# Reading an antibody interface around an arginine

An arginine stood out on one helix of our target, an anti-sigma factor antagonist from an unclassified Micromonospora, and both chains of the starting antibody Fv reached for it. Structures and outcomes alike were computed: a prediction, rather than an assay, decided each verdict.

The target: MEHSGERFHVVTDVHDHMVELRPVGEIDIASVAAFRAALWAAPARPVLRVDLSGVRLLSAAGVRALVATHLRVRARGGELVLTDPDPVVARVLRVTGLHRVLPVRCSDRAPALAGHTRELVACAA

The starting Fv, numbered sequentially along each chain: VH: EVQLQESGPGLVQPSQSLSITCTVSGFSRNILIVHWVRQSPGKGLEWLGVILDDGETYYNAAFISRLSISKDNSKSQVFFKMNSLQTNDTAIYFCVRDGRFIGAFDYWGQGTLVTVSA VL: DVLMTQTPLSLPVSLGDQASISCRSSQTLLGSSGNTYLEWYLQKPGQSPKLLIYKVSNRASGVPDRFSGSGSGTDFTLKISRVEAADLGVYYCFQGLTPPYTFGGGTKLEIK

Here is the predicted structure of the unmutated complex.
């Protein structure tokens, strides 16, 4: 049985000052090429925001794609920002140390566990 | 250990072109992003441009009409070309690795002096 | 372009003294990430510049703790608590926020 809502895809919204990318599904060996392509195709703007709220799995290859994108975006004067990782993805960011390189933000709809921990935690919303 | 080394002509006549090769060696990463910076007595340090890992370039607008940066990933080499040199282009030219995890420029080449003189 | 203004141009010191170098940018160096992209480089005679401080106050690997950076917005300071002979050279501030990336004019730290 096929789950069409579980197929990996990337939603892209382009604004004057920002590109928003929303990968949905699992970022793994089978899907990472599509993820890299979306990151690469994003038009240059001061901010590239990657909304992780739809990501159920982030592989090592996915982490490397984010690192490569960070380096390219910073070299041209832009900033890569990650938002709204769920608990599984947040653990990957913490274990790999990527949260110390890239800003990770929660949406303003629900505050994270502010003031309770010194490590990255998943966003409440 | 990452090392960058510039190889250039030394002396160039006015109106001629400058070509410099930057060779990167050591514990190189899969991602190679290289900036070019020059240093002159009158203007100090000036950023000239950058080439990204995919070959895309960004140039300082003051130089964009006469500057071209390219690379050969298989040889870990970056090529700098600047046209229409004048005496005020006399400077030490550096290639510099992008170190965006730790500062903008974490490894510098030794620099190559280019003198523009009739 | 972001103008980076350093003062003083020359700073004569005695070994063991404290030194303080000022850098002012023509616009804020605060990015949307909350990082401030102000850096300090030291160029010793006959050498290439070397990174000392990034993101205002973080020492690069191998930089002694007598070097400290501070500031925010447009006003930044590098302090050396006890100057040693190895610290002599020209100090440059640098903005990495937006192209064209720009350097200050330099401050020469030299013996009185």
């Amino acid at each position: 049985m096929e789950h069409s809502g579980e197929r990996f895809h990337v939603v892209t919204d382009v604004h004057d000052h920002m590109v928003e990318l929303r990968p949905v599904g699992e970022i793994d060996i089978a899907s990472v090429a599509a993820f890299r392509a979306a990151l690469w195709a994003a038009p240059a703007r001061p901010v590239l925001r990657v909304d992780l709220s739809g990501v159920r799995l982030l592989s090592a290859a996915g982490v490397r794609a984010l690192v490569a994108t960070h380096l390219r975006v910073r070299a041209r004067g832009g900033e890569l920002v990650l938002t709204d990782p769920d608990p599984v993805v947040a653990r990957v960011l913490r274990v790999t140390g990527l949260h110390r390189v890239l800003p990770v933000r929660c949406s303003d709809r629900a505050p994270a566990l502010a003031g309770h921990t010194r490590e990255l935690v998943a966003c409440a919303a | 250990e990452v090392q960058l080394q510039e190889s250039g002509p030394g002396l160039v006549q006015p109106s001629q072109s400058l070509s410099i090769t930057c060779t990167v060696s050591g514990f190189s990463r899969n991602i190679l992003i290289v900036h070019w910076v020059r240093q002159s007595p009158g203007k100090g340090l000036e950023w000239l441009g950058v080439i990204l890992d995919d070959g895309e370039t960004y140039y300082n607008a003051a130089f964009i009409s006469r500057l071209s940066i390219s690379k050969d990933n298989s040889k870990s080499q970056v090529f700098f070309k600047m046209n229409s040199l004048q005496t005020n282009d006399t400077a030490i030219y550096f290639c510099v690795r992008d170190g965006r995890f730790i500062g903008a420029f974490d490894y510098w080449g030794q620099g190559t002096l280019v003198t523009v003189s009739a | 372009d972001v103008l980076m203004t350093q003062t003083p141009l020359s700073l004569p010191v005695s070994l063991g003294d404290q030194a303080s170098i000022s850098c002012r940018s023509s616009q804020t160096l605060l990015g949307s990430s909350g990082n401030t992209y102000l850096e300090w480089y030291l160029q010793k005679p006959g050498q290439s510049p070397k990174l000392l401080i990034y993101k205002v106050s973080n020492r690069a690997s191998g930089v002694p703790d007598r070097f400290s950076g501070s500031g925010s917005g447009t006003d930044f300071t590098l302090k050396i608590s006890r100057v040693e002979a190895a610290d002599l050279g020209v100090y440059y501030c640098f903005q990495g926020l937006t192209p064209p990336y720009t350097f200050g004019g330099g401050t020469k730290l030299e013996i009185k």

That arginine was the target's Arg74. Below, antibody residues are labelled heavy-chain or light-chain, and all others are the target's.

## 1. Heavy-chain 33, 50, 98; light-chain 37

We begin with heavy-chain Ile33Leu, Val50Ile and Asp98Glu, plus light-chain Tyr37Ser. The isoleucine had rested on Leu71, Arg72 and Ala75, and the valine and aspartate had grazed Ala75. The tyrosine had lain against Arg74 and hydrogen-bonded to Glu79.

This variant was predicted to bind far more weakly than the start, with no reliable placement. Serine probably could not span the tyrosine's two partners, though any of the mutations might have contributed.

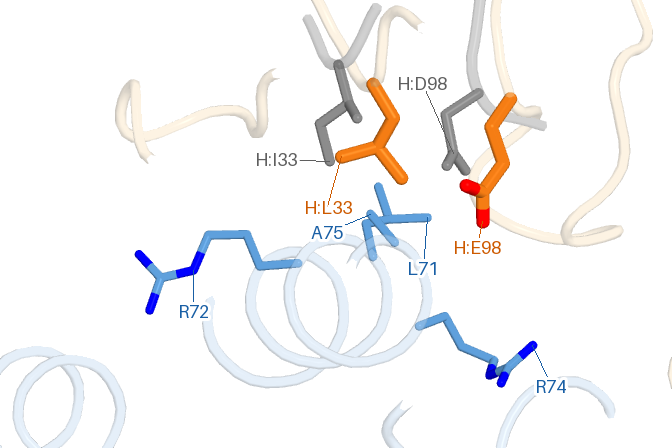
Heavy-chain Ile33Leu and Asp98Glu overlaid on the earlier pose near Leu71, Arg72 and Ala75, with old side chains gray, new ones orange and target residues blue. Only one of the repeated predictions is pictured each time, with dashes for its possible hydrogen bonds; a bond that most other predictions lack is treated as absent in the text.

## 2. Heavy-chain 100; light-chain 37, 101

Heavy-chain Arg100Asn replaced a residue that touched Arg74 despite their like charges. Light-chain Tyr37Gly removed the ring beside Arg74 and Glu79, and light-chain Tyr101Phe removed hydrogen bonds to the backbone of Arg74, Ala75 and Gly77.

Predicted affinity was much lower, and the docking was uncertain. Stripping three contacts from around Arg74 at once may have been too much.

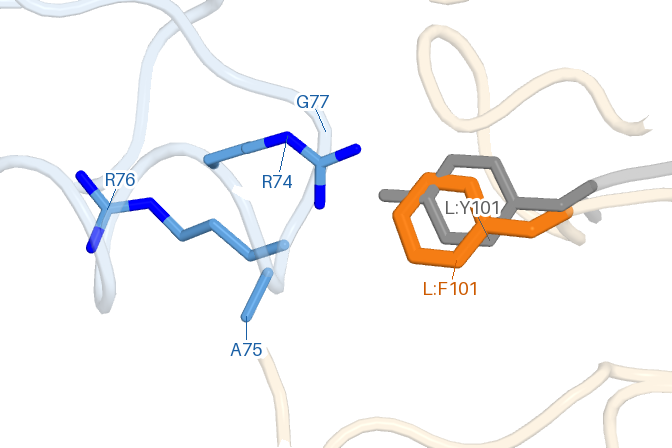
Light-chain Tyr101Phe beside Arg74, Ala75 and Gly77.

## 3. Heavy-chain 31, 100, 101; light-chain 31

Next came heavy-chain Ile31Asp, Arg100Glu and Phe101Leu, with light-chain Gly31Asn. The isoleucine had covered Ala68 and Leu71, the arginine Arg74, and the phenylalanine Val67, His70 and Val101. The glycine had brushed Glu79.

The set was predicted to diminish binding sharply and gave no trustworthy complex. A charge and a smaller side chain plausibly suited that largely nonpolar patch poorly.

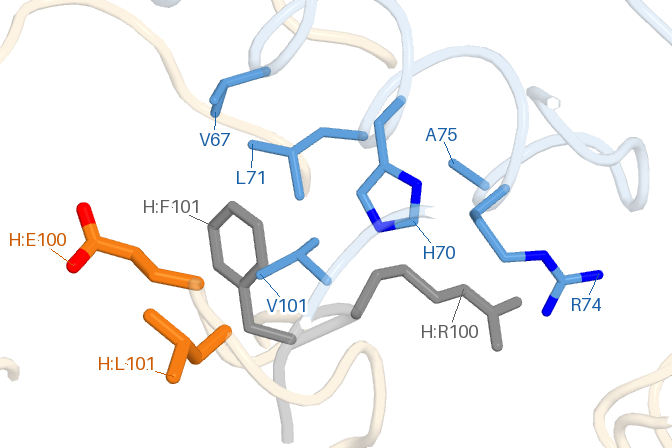
Heavy-chain Phe101Leu and Arg100Glu overlaid on the earlier pose near Val67, His70, Arg74 and Val101.

## 4. Heavy-chain 50, 52, 53, 54

Here one heavy-chain loop, CDR-H2, took Val50Pro, Leu52Ile, Asp53Lys and Asp54Asn. In order, the old residues had skimmed Ala75, leaned on Arg72, formed a salt bridge with Arg72 and hydrogen-bonded to Trp40.

The variant was predicted to bind far worse, and its position was unresolved. Lysine would face Arg72 with a like charge, and proline may have distorted the backbone.

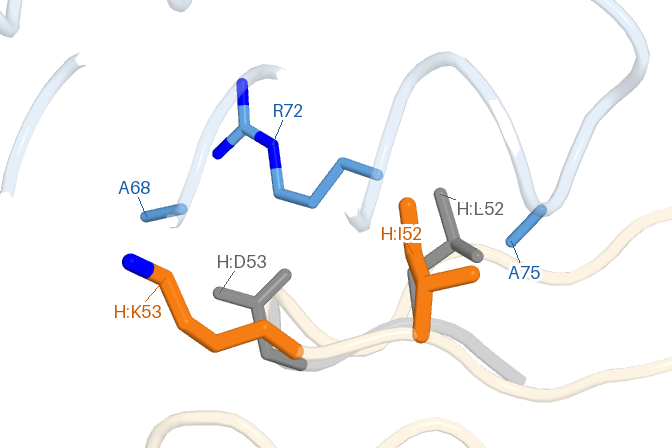
Heavy-chain Leu52Ile and Asp53Lys overlaid on the earlier pose near Arg72 and Ala75.

## 5. Heavy-chain 58; light-chain 31, 96, 99

Heavy-chain Tyr58Ile took a ring off Arg76. It came with light-chain Gly31Asn near Glu79, Gly96Ser where the backbone bonded to Arg74, and Pro99Lys against Arg76 and Gly77.

Predicted affinity was lower, again without a dependable pose. Lysine beside Arg76 may have been repelled.

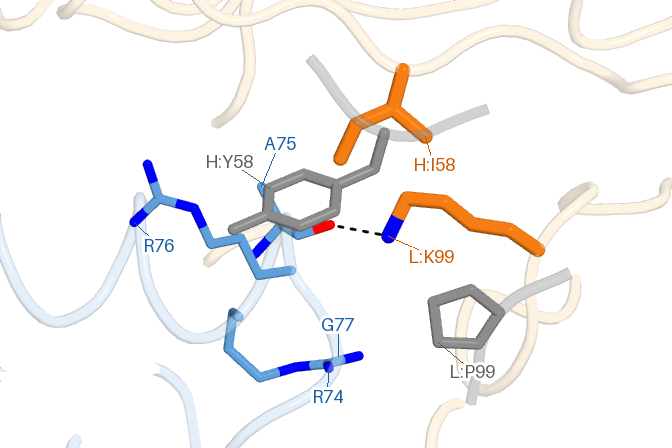
Light-chain Pro99Lys and heavy-chain Tyr58Ile near Arg76 and Gly77.

## 6. Heavy-chain 98; light-chain 31, 96

Heavy-chain Asp98Asn neutralized a residue at the edge of Ala75. Light-chain Gly31Ser and Gly96Thr added hydroxyls where one glycine had brushed Glu79 and the other had bonded to Arg74 through its backbone.

Together they were predicted to boost binding greatly, and this variant became the running best. The serine hydrogen-bonded to Glu79, although neighboring light-chain Ser32 let go of it. The threonine kept the backbone bond to Arg74 and added another. The asparagine only grazed Leu71, while heavy-chain His35 and Leu52 settled onto Ala75. Small hydroxyls probably suited the two charged partners, but no mutation was tested alone.

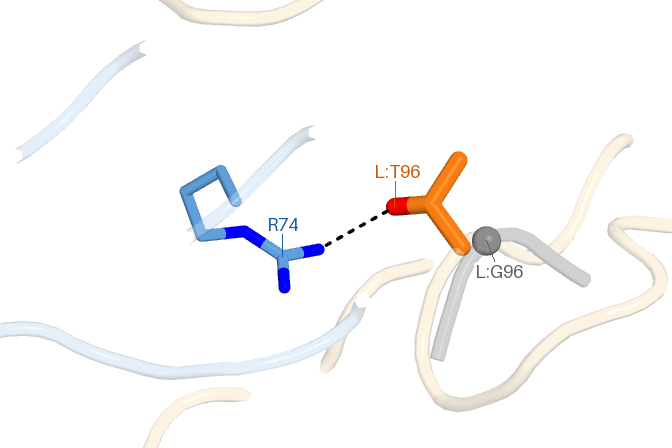
Light-chain Gly96Thr beside Arg74.

## 7. Heavy-chain 58, 100; light-chain 33, 37

On that new background came heavy-chain Tyr58Ile, at Arg76, and Arg100Leu, at a position now only skimming Val67 and Leu71. Light-chain Ser33Asn and Tyr37Leu replaced two hydrogen-bond partners of Glu79.

This variant was predicted to bind much more weakly than the running best and found no convincing placement. Leucine cannot offer a side-chain hydrogen bond, so the grip on Glu79 likely suffered.

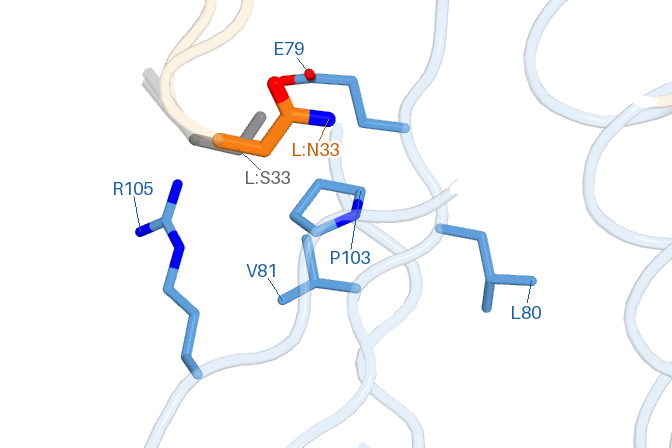
Light-chain Ser33Asn overlaid on the earlier pose near Glu79, Pro103 and Arg105.

## 8. Heavy-chain 53; light-chain 33, 37

Heavy-chain Asp53Glu lengthened the acid paired with Arg72. Light-chain Ser33Asp and Tyr37Lys put charges in place of hydroxyls bonded to Glu79.

Predicted affinity was far lower, with the pose in doubt. The aspartate could repel Glu79, and the lysine could repel Arg74, against which the tyrosine had rested.

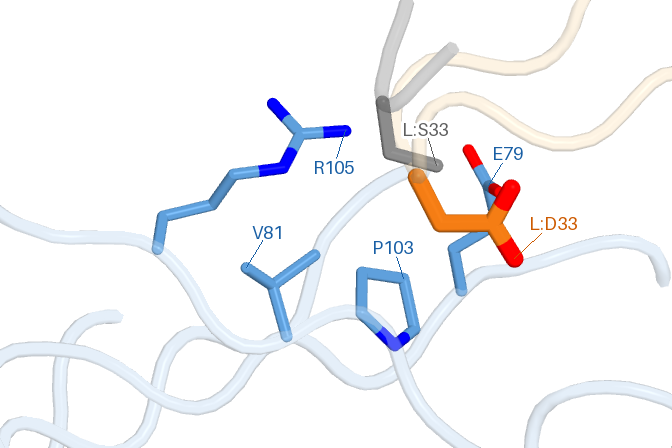
Light-chain Ser33Asp overlaid on the earlier pose near Glu79, Pro103 and Arg105.

## 9. Heavy-chain 54, 58; light-chain 32

Heavy-chain Asp54Glu and Tyr58Ile altered contacts with Trp40 and Arg76 respectively. Light-chain Ser32Pro changed a residue lying loosely by Val47 and Glu79.

The variant was predicted to bind worse. Yet the glutamate hydrogen-bonded to Trp40, the isoleucine met Ala75 and Arg76, and heavy-chain Glu56 gained a salt bridge to Arg76. Meanwhile heavy-chain Ile33 left Arg72, and heavy-chain His35 and Leu52 left Ala75. That lost packing perhaps outweighed the new bonds.

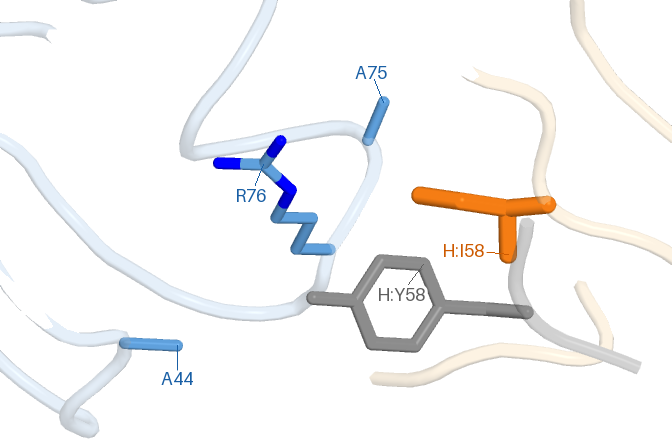
Heavy-chain Tyr58Ile beside Ala75 and Arg76.

## 10. Heavy-chain 100; light-chain 35, 99, 101

Heavy-chain Arg100Glu reversed a charge near Val67 and Leu71. In the light chain, Asn35Ser shortened a partner of Glu79, Pro99Gln replaced a contact with Gly77, and Tyr101Phe removed the hydroxyl reaching the backbone of Arg74, Ala75 and Gly77.

Predicted affinity was higher, so all four entered the running best. The glutamine lay along Arg76 and bonded to its backbone, the new phenylalanine rested on Ala75 and Gly77, and heavy-chain Phe101 gained Gly97 and Leu98. The serine and glutamate made only glancing contact, though an acid may suit this arginine-rich face.

Notice that Arg100Glu and Tyr101Phe had each appeared in a variant predicted to bind far worse. A group's outcome did not pass judgment on each member.

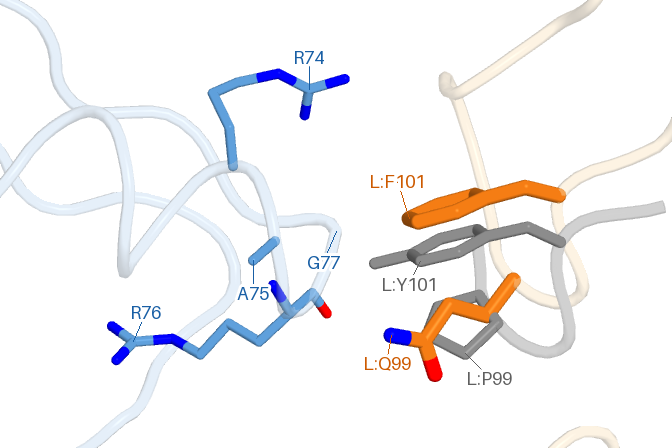
Light-chain Tyr101Phe and Pro99Gln beside Ala75, Arg76 and Gly77.

## 11. Heavy-chain 52, 98; light-chain 32

Heavy-chain Leu52Phe enlarged a residue nestled among Arg72, Ala75 and Arg76. Heavy-chain Asn98Ser and light-chain Ser32Gly trimmed marginal contacts, the first with Leu71 and the second with Val47 and Glu79.

These mutations were predicted to diminish binding greatly. The phenylalanine kept Arg72 and Ala75 but lost Arg76, and heavy-chain Asp53 no longer packed against Arg72. The ring may have fitted badly, though such modest shifts hardly explained the size of the drop.

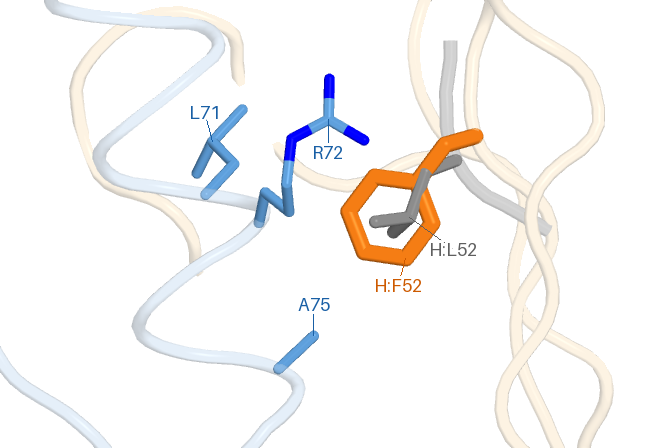
Heavy-chain Leu52Phe near Leu71, Arg72 and Ala75, with the old binder overlaid on the new pose.

## 12. Heavy-chain 50, 99; light-chain 33

Heavy-chain Val50Ala and Gly99Asp changed residues that just reached Ala75 and Leu71 respectively. Light-chain Ser33Asp replaced a serine bonded to Glu79 and resting on Pro103.

The variant was predicted to bind far more weakly, and no reliable complex emerged. One acid beside a leucine and another beside a glutamate were plausible liabilities.

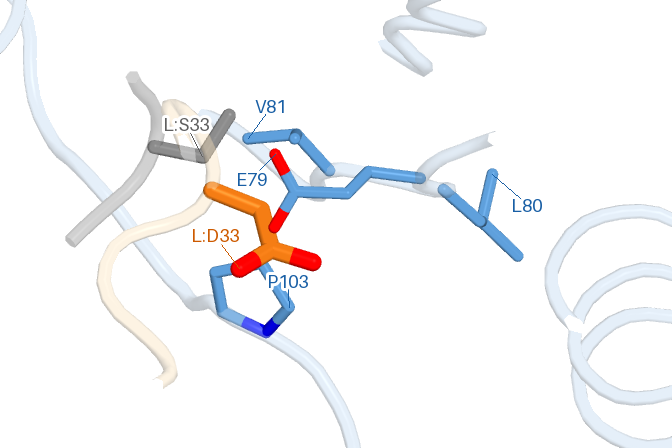
Light-chain Ser33Asp overlaid on the earlier pose near Glu79 and Pro103.

## 13. Heavy-chain 54, 100; light-chain 99, 101

Heavy-chain Asp54Trp sat at the contact with Trp40, and Glu100Thr near Val67 and Leu71. Light-chain Gln99Tyr and Phe101Trp enlarged the residues covering Ala75, Arg76 and Gly77.

Predicted affinity was much lower, and the placement was unsettled. Three bulkier side chains may have crowded the interface.

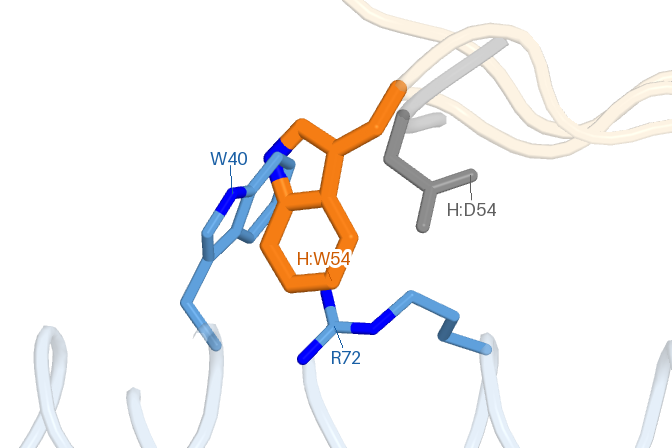
Heavy-chain Asp54Trp overlaid on the earlier pose near Trp40 and Arg72.

## 14. Heavy-chain 58; light-chain 31, 99, 101

Heavy-chain Tyr58Ile, at Arg76, joined light-chain Ser31Asn, at Glu79. Light-chain Gln99Pro and Phe101Tyr restored the starting residues over Ala75, Arg76 and Gly77.

The result was predicted to bind far worse. The asparagine still bonded to Glu79, the isoleucine touched Ala75 and Arg76, and the tyrosine regained the Arg74 backbone, but the proline lost Arg76. Heavy-chain Asp54 and Glu56 formed salt bridges to Arg76, while packing on Trp40, Ala75 and Gly97 slipped elsewhere. As in variant 9, new bonds apparently failed to make up for lost fit.

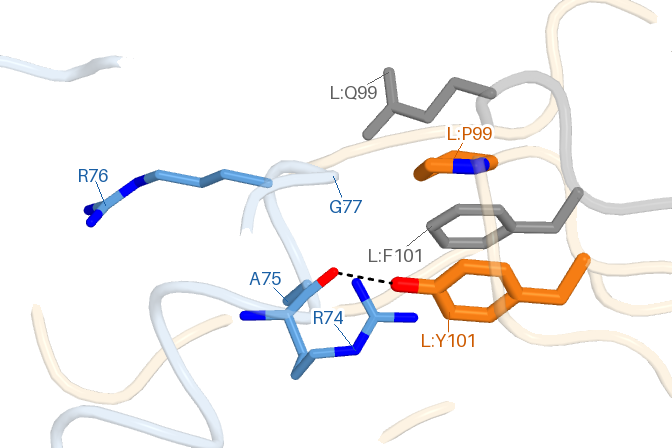
Light-chain Phe101Tyr and Gln99Pro beside Arg74, Ala75, Arg76 and Gly77.

## What this target asks of a binder

Variant 10 was the overall best, predicted to bind far more tightly than the start through a confidently modelled interface. It carried heavy-chain Asp98Asn and Arg100Glu, and light-chain Gly31Ser, Asn35Ser, Gly96Thr, Pro99Gln and Tyr101Phe.

Its sequence: VH: EVQLQESGPGLVQPSQSLSITCTVSGFSRNILIVHWVRQSPGKGLEWLGVILDDGETYYNAAFISRLSISKDNSKSQVFFKMNSLQTNDTAIYFCVRNGEFIGAFDYWGQGTLVTVSA VL: DVLMTQTPLSLPVSLGDQASISCRSSQTLLSSSGSTYLEWYLQKPGQSPKLLIYKVSNRASGVPDRFSGSGSGTDFTLKISRVEAADLGVYYCFQTLTQPFTFGGGTKLEIK

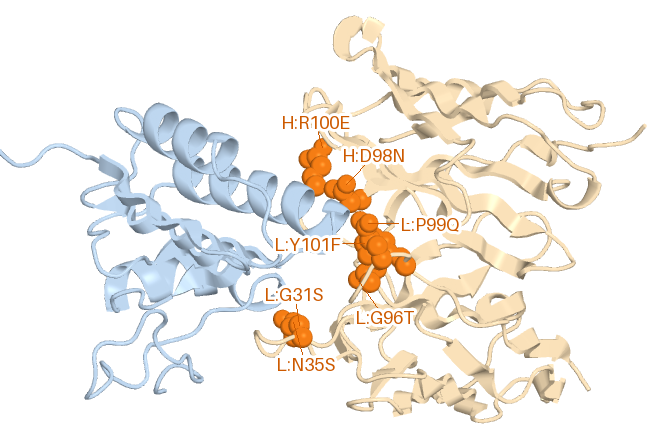
The final complex, with the target pale blue, the binder pale orange and side chains that differ from the start as orange spheres.

The predictions favored neutral hydroxyls around Arg74 and Glu79, from light-chain Ser31, Ser33, Tyr37 and Thr96. They favored light-chain Gln99 and Phe101 over the stretch from Ala75 to Gly77. Heavy-chain Ile31, Ile33, Leu52 and Phe101 supplied nonpolar packing along the helix and its neighbors, while heavy-chain Asp53 paired with Arg72 and Tyr58 lay on Arg76.

They disfavored variants that replaced light-chain Tyr37 or heavy-chain Tyr58, set an acid beside Glu79, aimed lysine at the arginines or added bulky rings. Because mutations always came in groups, each of these preferences remained an inference.